A binder for this site on a phage tail assembly protein faces a problem of mixed chemistry. The largely helical surface places leucines, which favor burial, among charged side chains, which need either water or a polar partner.

The target sequence is: MNTGERIKLNFPIEYDGVPIADIALRRPTVGDHLAVQKSAGTDAEREIRLIANLAELPPAAIHQLDMKDYAQLQKVLGGFLQ

The starting design, an 83-residue minibinder, is: SEKKRIVEEAKEVARRLKAVEKSTTSKEVAGSAWFNWLFLRLYINLVEEEGEDDPNAISVEQVQRVLEKYQGNLKELEELAAQ

Here is the predicted structure of the unmutated complex.
Amino acid sequence: MNTGERIKLNFPIEYDGVPIADIALRRPTVGDHLAVQKSAGTDAEREIRLIANLAELPPAAIHQLDMKDYAQLQKVLGGFLQ
Amino acid sequence: SEKKRIVEEAKEVARRLKAVEKSTTSKEVAGSAWFNWLFLRLYINLVEEEGEDDPNAISVEQVQRVLEKYQGNLKELEELAAQ
Repeated sequence: MNTGERIKLNFPIEYDGVPIADIALRRPTVGDHLAVQKSAGTDAEREIRLIANLAELPPAAIHQLDMKDYAQLQKVLGGFLQ
Repeated sequence: SEKKRIVEEAKEVARRLKAVEKSTTSKEVAGSAWFNWLFLRLYINLVEEEGEDDPNAISVEQVQRVLEKYQGNLKELEELAAQ
């Protein structure tokens, strides 16, 4: 176990003038769990905040992703159970 | 198939985790139940999206180990929620 996984975006985005063509997701820690648990929102909003934390990106950047790329992030997250 | 049976059991675990999250008065228990529910749901989706002859498919043994882990997590959370 260690660092996480890097995902190349099928549909690169631009956030705040900065192009983003890939996302590195780190494996979640207890601290990540606690941070998301203190926030309000729907299950979807809480999932996006968790992914944003793991990607070290603002939630607004995650909002810009194509759904195909977001689904890939979800698959990576599910794989972290191993 | 055996893997499909295990996946259906995992879905029941996920439903019960969600039930704990919604019913408990403990913020700590609710948070843990939600976190377990999320990761188990995403894992189930990963397993269900595998192709029929995928050489990289997750083994039945690995899916069984995940099921057993989350059954244990669920039991602990249900006990804590009942206090």

The binder's second helix supplies most of the contacts, running from the target's His33 and charged Asp43, Arg46 and Glu47 toward its Lys75, Leu77 and Leu81. All structures and effects on binding are a model's presumably reasonable guesses, and none is measured. Each variant is built on the best design so far, the incumbent, and compared with it.

Changing the binder's glutamate 49 to serine leaves predicted binding about the same. This helix 2 residue gives up a salt bridge with target Lys75 for a glancing contact, suggesting that the ion pair adds little. The starting design remains the incumbent.

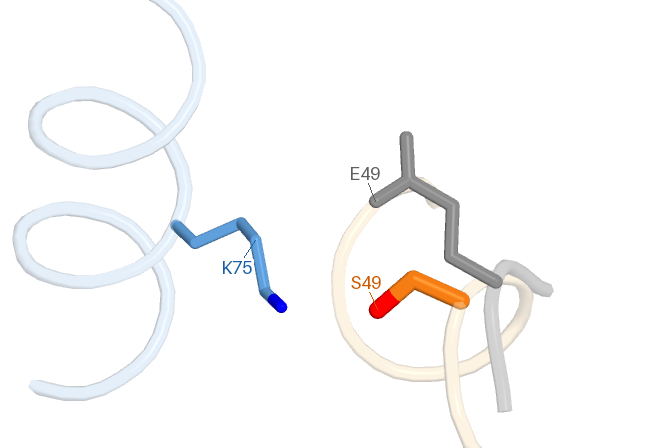
Glutamate 49 to serine beside target Lys75, with the old side chain gray, the new one orange and the target blue. These views use one predicted model apiece and draw its polar contacts as dashes; the text follows the consensus of the predictions, so the two can differ.

Phenylalanine 35 to asparagine, together with tyrosine 43 to isoleucine, scores far below the incumbent. Both original rings project from helix 2, Phe35 onto target His33 and Leu50, and Tyr43 onto target Leu81 and Gln82. The variant has no reliable placement, plausibly because it sacrifices aromatic packing at two points.

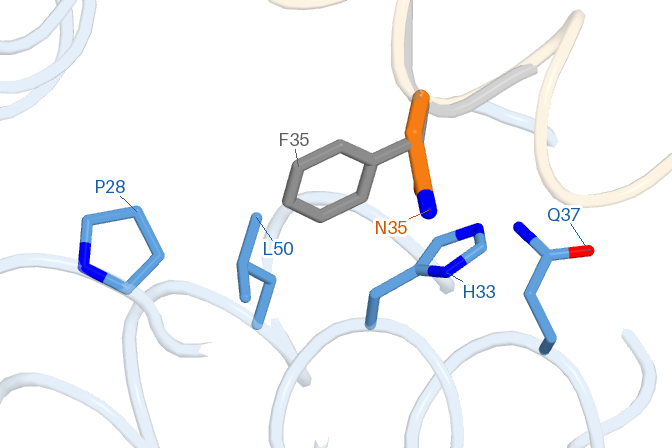
Phenylalanine 35 to asparagine, overlaid on the incumbent's pose, with target Pro28, His33, Gln37 and Leu50.

With phenylalanine 39 to isoleucine and leucine 42 to isoleucine, the modelled interaction gets much weaker. In the middle of helix 2, Phe39 meets target Pro28, Leu50, Leu77 and Leu81, while Leu42 meets target Gln74 and Leu77. The new contacts are uncertain, but isoleucine branches next to the backbone and may fit poorly despite being hydrophobic.

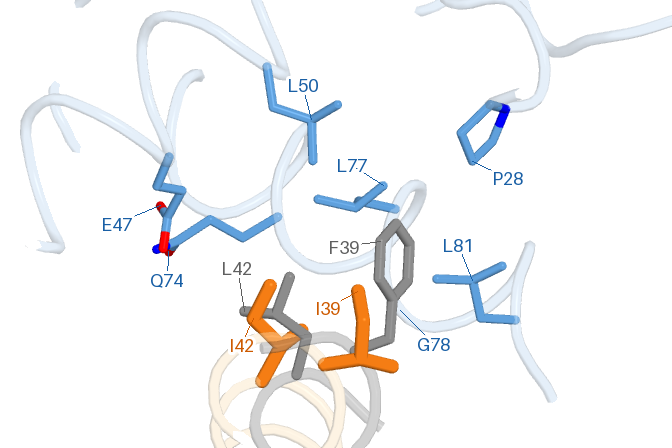
Phenylalanine 39 and leucine 42, each to isoleucine, among target residues including Leu50, Gln74, Leu77 and Leu81.

Pairing lysine 18 to leucine with glutamate 49 to methionine is expected to reduce affinity sharply. Their salt bridges to target Asp43 and Lys75 become impossible, and no dependable pose emerges. Since position 49 tolerates serine, suspicion falls on losing Lys18 from helix 1, although methionine could do its own harm.

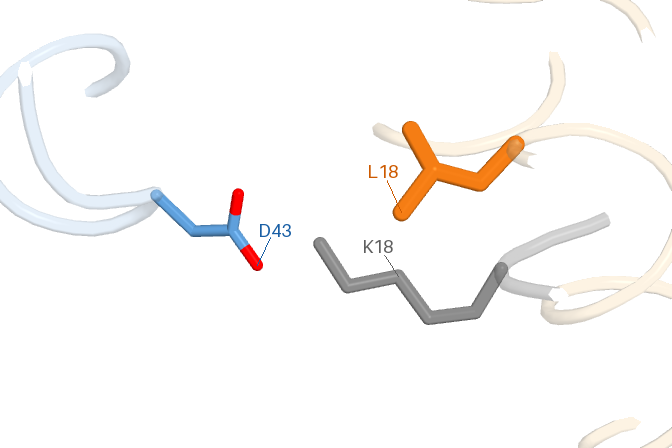
Lysine 18 to leucine beside target Asp43.

Lysine 18 to tyrosine plus leucine 42 to phenylalanine is predicted to destabilize the complex greatly. The charge facing target Asp43 again disappears, and a bulky ring may crowd target Gln74 and Leu77. The bound arrangement is unresolved, and either substitution could be responsible.

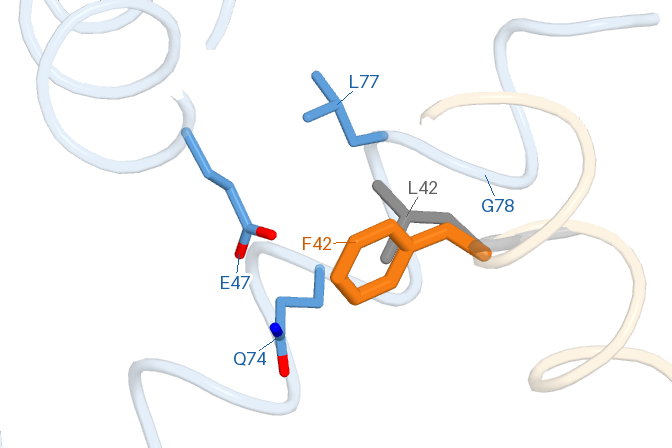
Leucine 42 to phenylalanine, overlaid on the incumbent's pose, with target Glu47, Gln74, Leu77 and Gly78.

A variant carrying glutamate 21 to alanine and serine 32 to methionine scores below the incumbent. On helix 1, Glu21 pairs with target Arg46 while lying near the like-charged target Asp43; alanine keeps neither contact. On helix 2, Met32 rests against target His33, which serine only grazes. The lost salt bridge may outweigh both the added packing and the relief from repulsion.

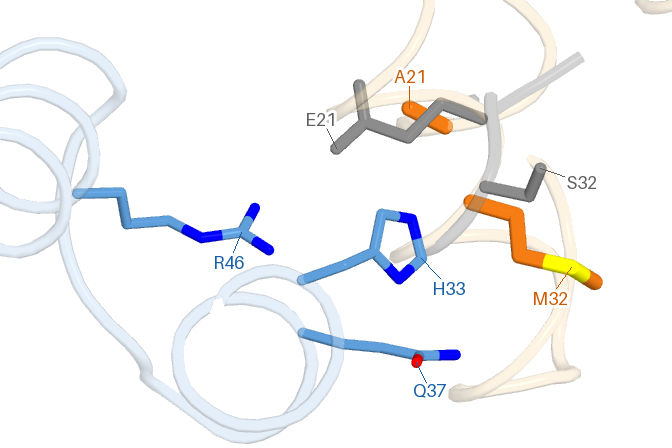
Serine 32 to methionine and glutamate 21 to alanine, with target His33, Gln37 and Arg46.

Combining tryptophan 34 to tyrosine with tyrosine 70 to valine is predicted to diminish binding severely. Trp34, on helix 2, lies against target Val36, Asp43, Arg46 and Glu47 and hydrogen-bonds to that aspartate. Tyr70 reaches target Leu81 from helix 3. Both replacements offer less surface, which may be why the binder finds no clear position.

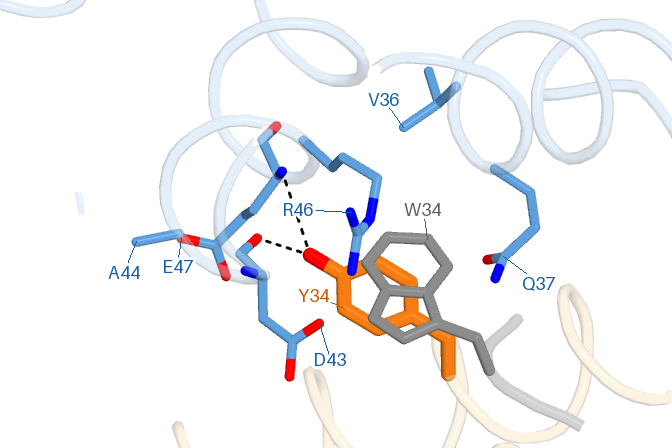
Tryptophan 34 to tyrosine among target residues including Val36, Asp43, Arg46 and Glu47.

Lysine 18 to serine, accompanied by glycine 31 to alanine, scores far below the incumbent. The backbone of Gly31, on helix 2, hydrogen-bonds to target His33, an approach so close that even a methyl group might interfere. Serine, meanwhile, cannot form the ion pair with target Asp43. The new pose is too uncertain to distinguish these explanations.

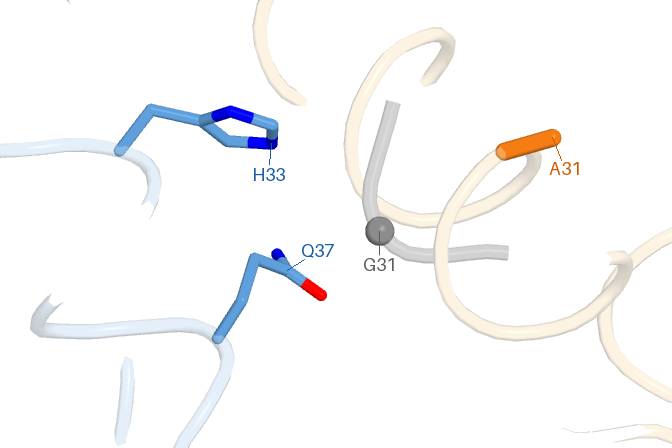
Glycine 31 to alanine, overlaid on the incumbent's pose, with target His33 and Gln37.

Phenylalanine 35 to methionine scores about level with the incumbent and is not retained. Methionine preserves the contacts with target His33 and Leu50 and adds target Val36, while binder Ile58 picks up target Gln82. A flexible nonpolar chain can apparently stand in for this ring.

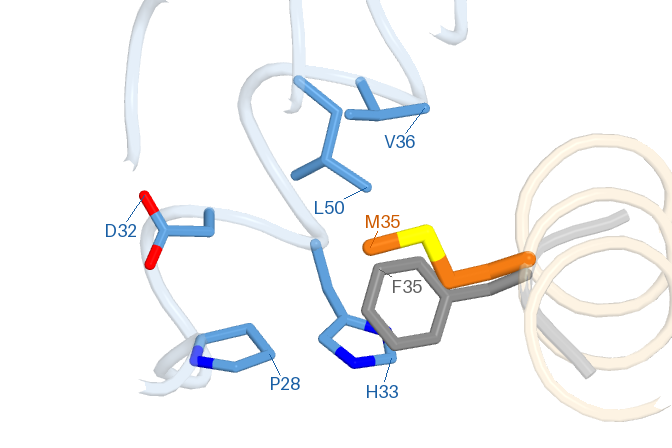
Phenylalanine 35 to methionine among target residues including His33, Val36 and Leu50.

On its own, tryptophan 34 to tyrosine is expected to reduce affinity greatly. The binder again lacks a reliable placement, so this substitution suffices to explain the earlier pairing with valine 70. Tyrosine is aromatic and can donate a hydrogen bond, but its single ring probably cannot cover target Val36, Arg46 and Glu47 while presenting a donor to Asp43 as the indole does.

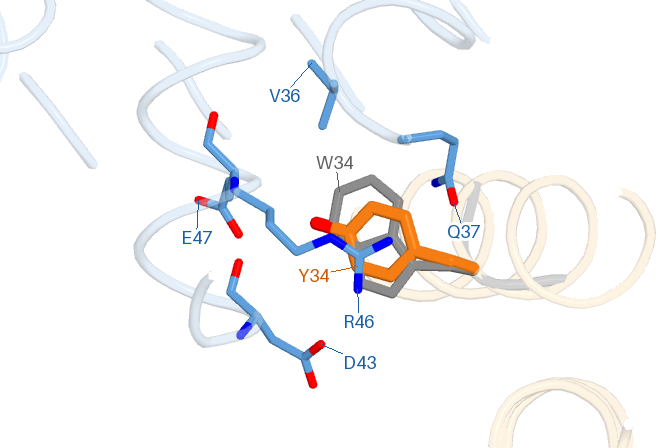
Tryptophan 34 to tyrosine, overlaid on the incumbent's pose, with target Val36, Gln37, Asp43, Arg46 and Glu47.

When glycine 31 to tyrosine is joined by leucine 38 to asparagine, the modelled interaction gets far weaker. A large ring now occupies the point of close approach to target His33, and a short amide replaces the helix 2 leucine that lay along target Glu47. Crowding and lost packing are both plausible, though no trustworthy pose confirms either.

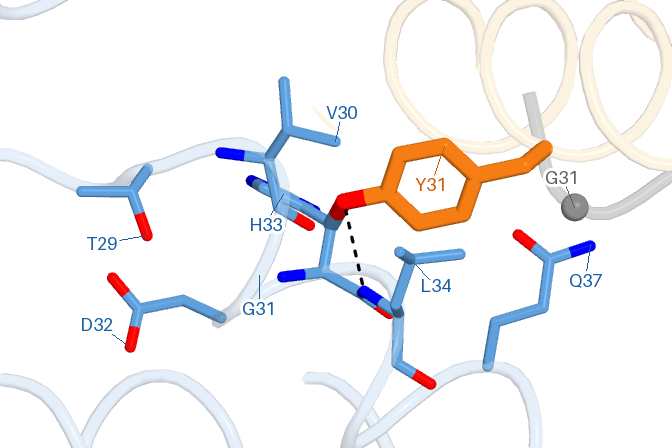
Glycine 31 to tyrosine beside target residues including Asp32, His33, Leu34 and Gln37.

Glutamate 21 to alanine with phenylalanine 35 to leucine is predicted to destabilize the complex severely. The salt bridge to target Arg46 is lost, and Leu35 keeps target His33 but no longer reaches Leu50. Because methionine maintains that contact and is tolerated, reach may matter more than aromaticity at position 35, although leucine is not tested alone.

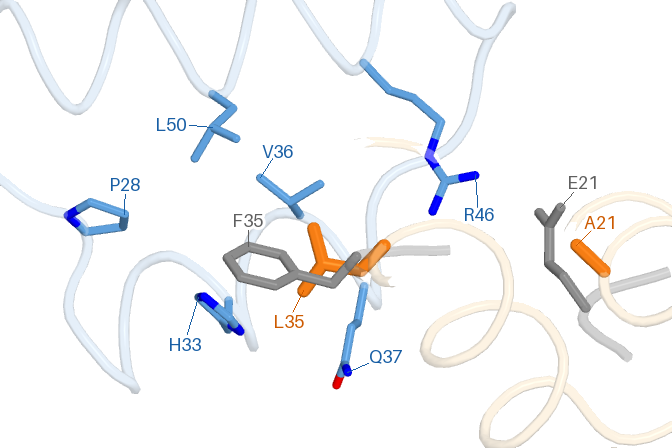
Phenylalanine 35 to leucine and glutamate 21 to alanine, with target residues including His33, Arg46 and Leu50.

The substitution of alanine 30 to leucine scores below the incumbent. Ala30, on helix 2, has no persistent contact with the target, and leucine merely brushes target Arg46. The added bulk buys little packing, but the contacts do not show why it costs anything.

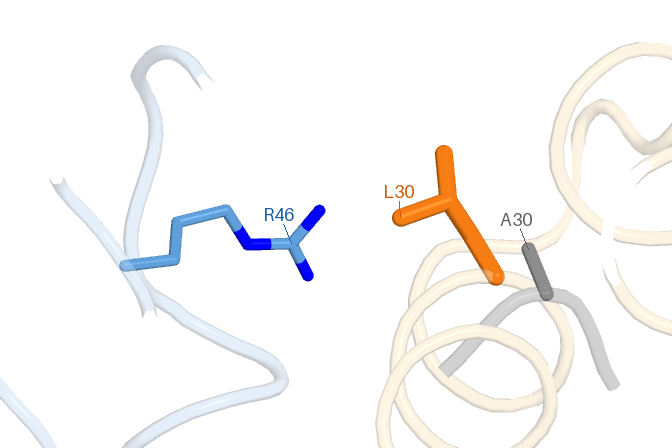
Alanine 30 to leucine near target Arg46.

Tyrosine 43 to serine is predicted to diminish binding. Tyrosine covers target Leu81 and Gln82 and hydrogen-bonds to the latter, whereas serine only skims target Gly78 and Gln82. The effects spread: binder Leu42 and Leu46 settle against target Gly78, but Phe39 loses target Pro28 and Tyr70 loses target Leu81. The ring thus seems to help seat its neighbors as well as making contacts itself.

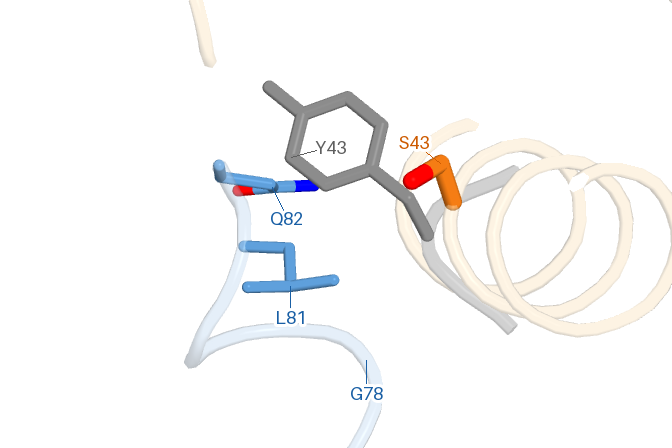
Tyrosine 43 to serine with target Gly78, Leu81 and Gln82.

Tyrosine 70 to leucine is expected to enhance affinity greatly, and this variant becomes the incumbent. Leucine meets target Leu81 just as tyrosine does, so the visible gains lie elsewhere. Binder Leu40 and Val66 now also touch target Leu81, and binder Ile58 reaches target Gln82. A compact aliphatic side chain probably lets helix 3 and the adjoining loop draw closer around the end of the target chain.

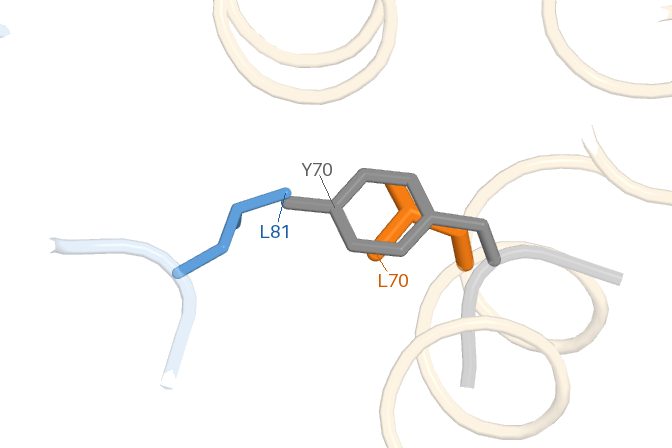
Tyrosine 70 to leucine beside target Leu81.

With Leu70 in place, phenylalanine 39 to methionine plus lysine 69 to glutamate scores above the incumbent, and both are carried forward. Met39 keeps target Leu77 and Leu81 while giving up Pro28 and Leu50, and binder Leu40 loses target Leu81. Neither residue at position 69, on helix 3, makes a lasting target contact. These losses do not explain the gain, which could reflect methionine's flexibility, the altered charge, or both.

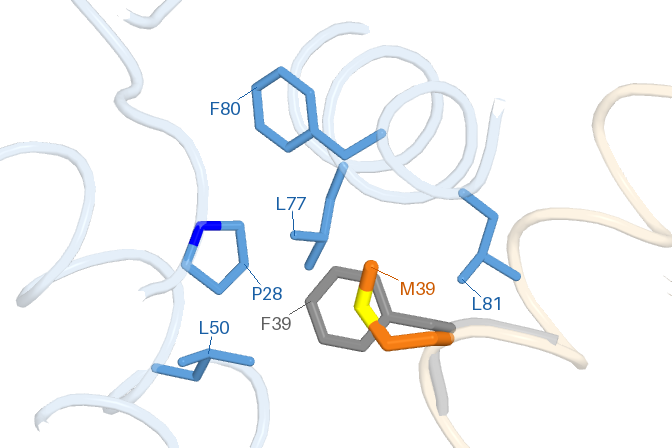
Phenylalanine 39 to methionine among target Pro28, Leu50, Leu77, Phe80 and Leu81.

Changing leucine 38 to arginine makes the modelled interaction much weaker. Leu38 lies against target Glu47, so an opposite charge might seem attractive, yet the variant has no dependable pose. The leucine probably packs along the glutamate's nonpolar stem, in a space poorly suited to a long, charged side chain.

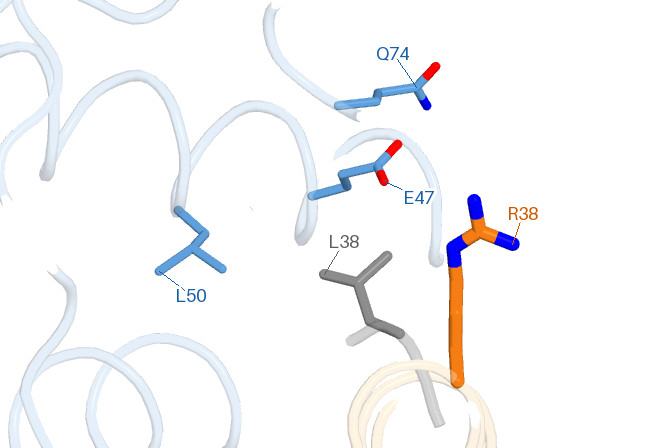
Leucine 38 to arginine with target Glu47, Leu50 and Gln74.

The best design overall carries tyrosine 70 to leucine, phenylalanine 39 to methionine and lysine 69 to glutamate, and it scores far above the starting design.

Its sequence is: SEKKRIVEEAKEVARRLKAVEKSTTSKEVAGSAWFNWLMLRLYINLVEEEGEDDPNAISVEQVQRVLEELQGNLKELEELAAQ

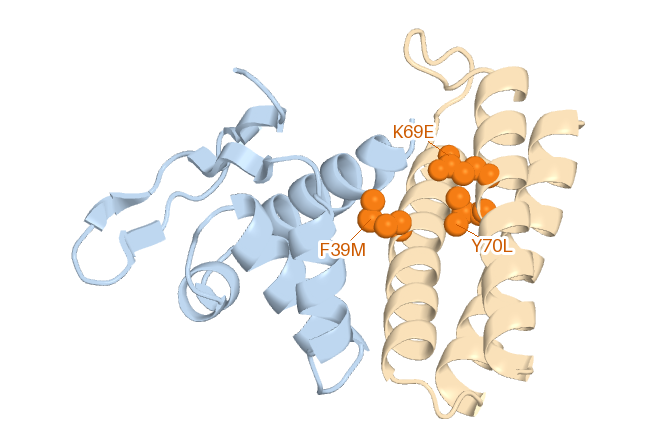
The final complex, with the target pale blue, the binder pale orange, and the substituted Met39, Glu69 and Leu70 as orange spheres.

For this target, the predictions favor a closely fitted nonpolar face on binder helix 2, with charged partners at its edge. The clearest preferences on that helix are tryptophan at 34, beside target Asp43, leucine at 38, against target Glu47, and tyrosine at 43, over target Leu81 and Gln82. Position 35 accepts phenylalanine or methionine, both of which reach target Leu50. Methionine at 39 and leucine at 42 cover target Leu77 in the best design, although neither position is varied alone. On helix 3, leucine at 70 is strongly favored over tyrosine, apparently because it lets other binder residues gather around target Leu81 and Gln82.

Among the charges, the predictions support keeping binder Lys18 opposite target Asp43 and Glu21 opposite target Arg46, with the caution that the evidence comes from paired substitutions. Binder Arg41 pairs with target Glu47 in the final model but is untested, while the bridge from Glu49 to target Lys75 appears dispensable. The predictions disfavor smaller side chains at 34 and 43, arginine at 38 and leucine at 30, and, less certainly, any bulk at glycine 31 or isoleucines at 39 and 42. At this site, a side chain's shape seems to count for as much as its chemical class.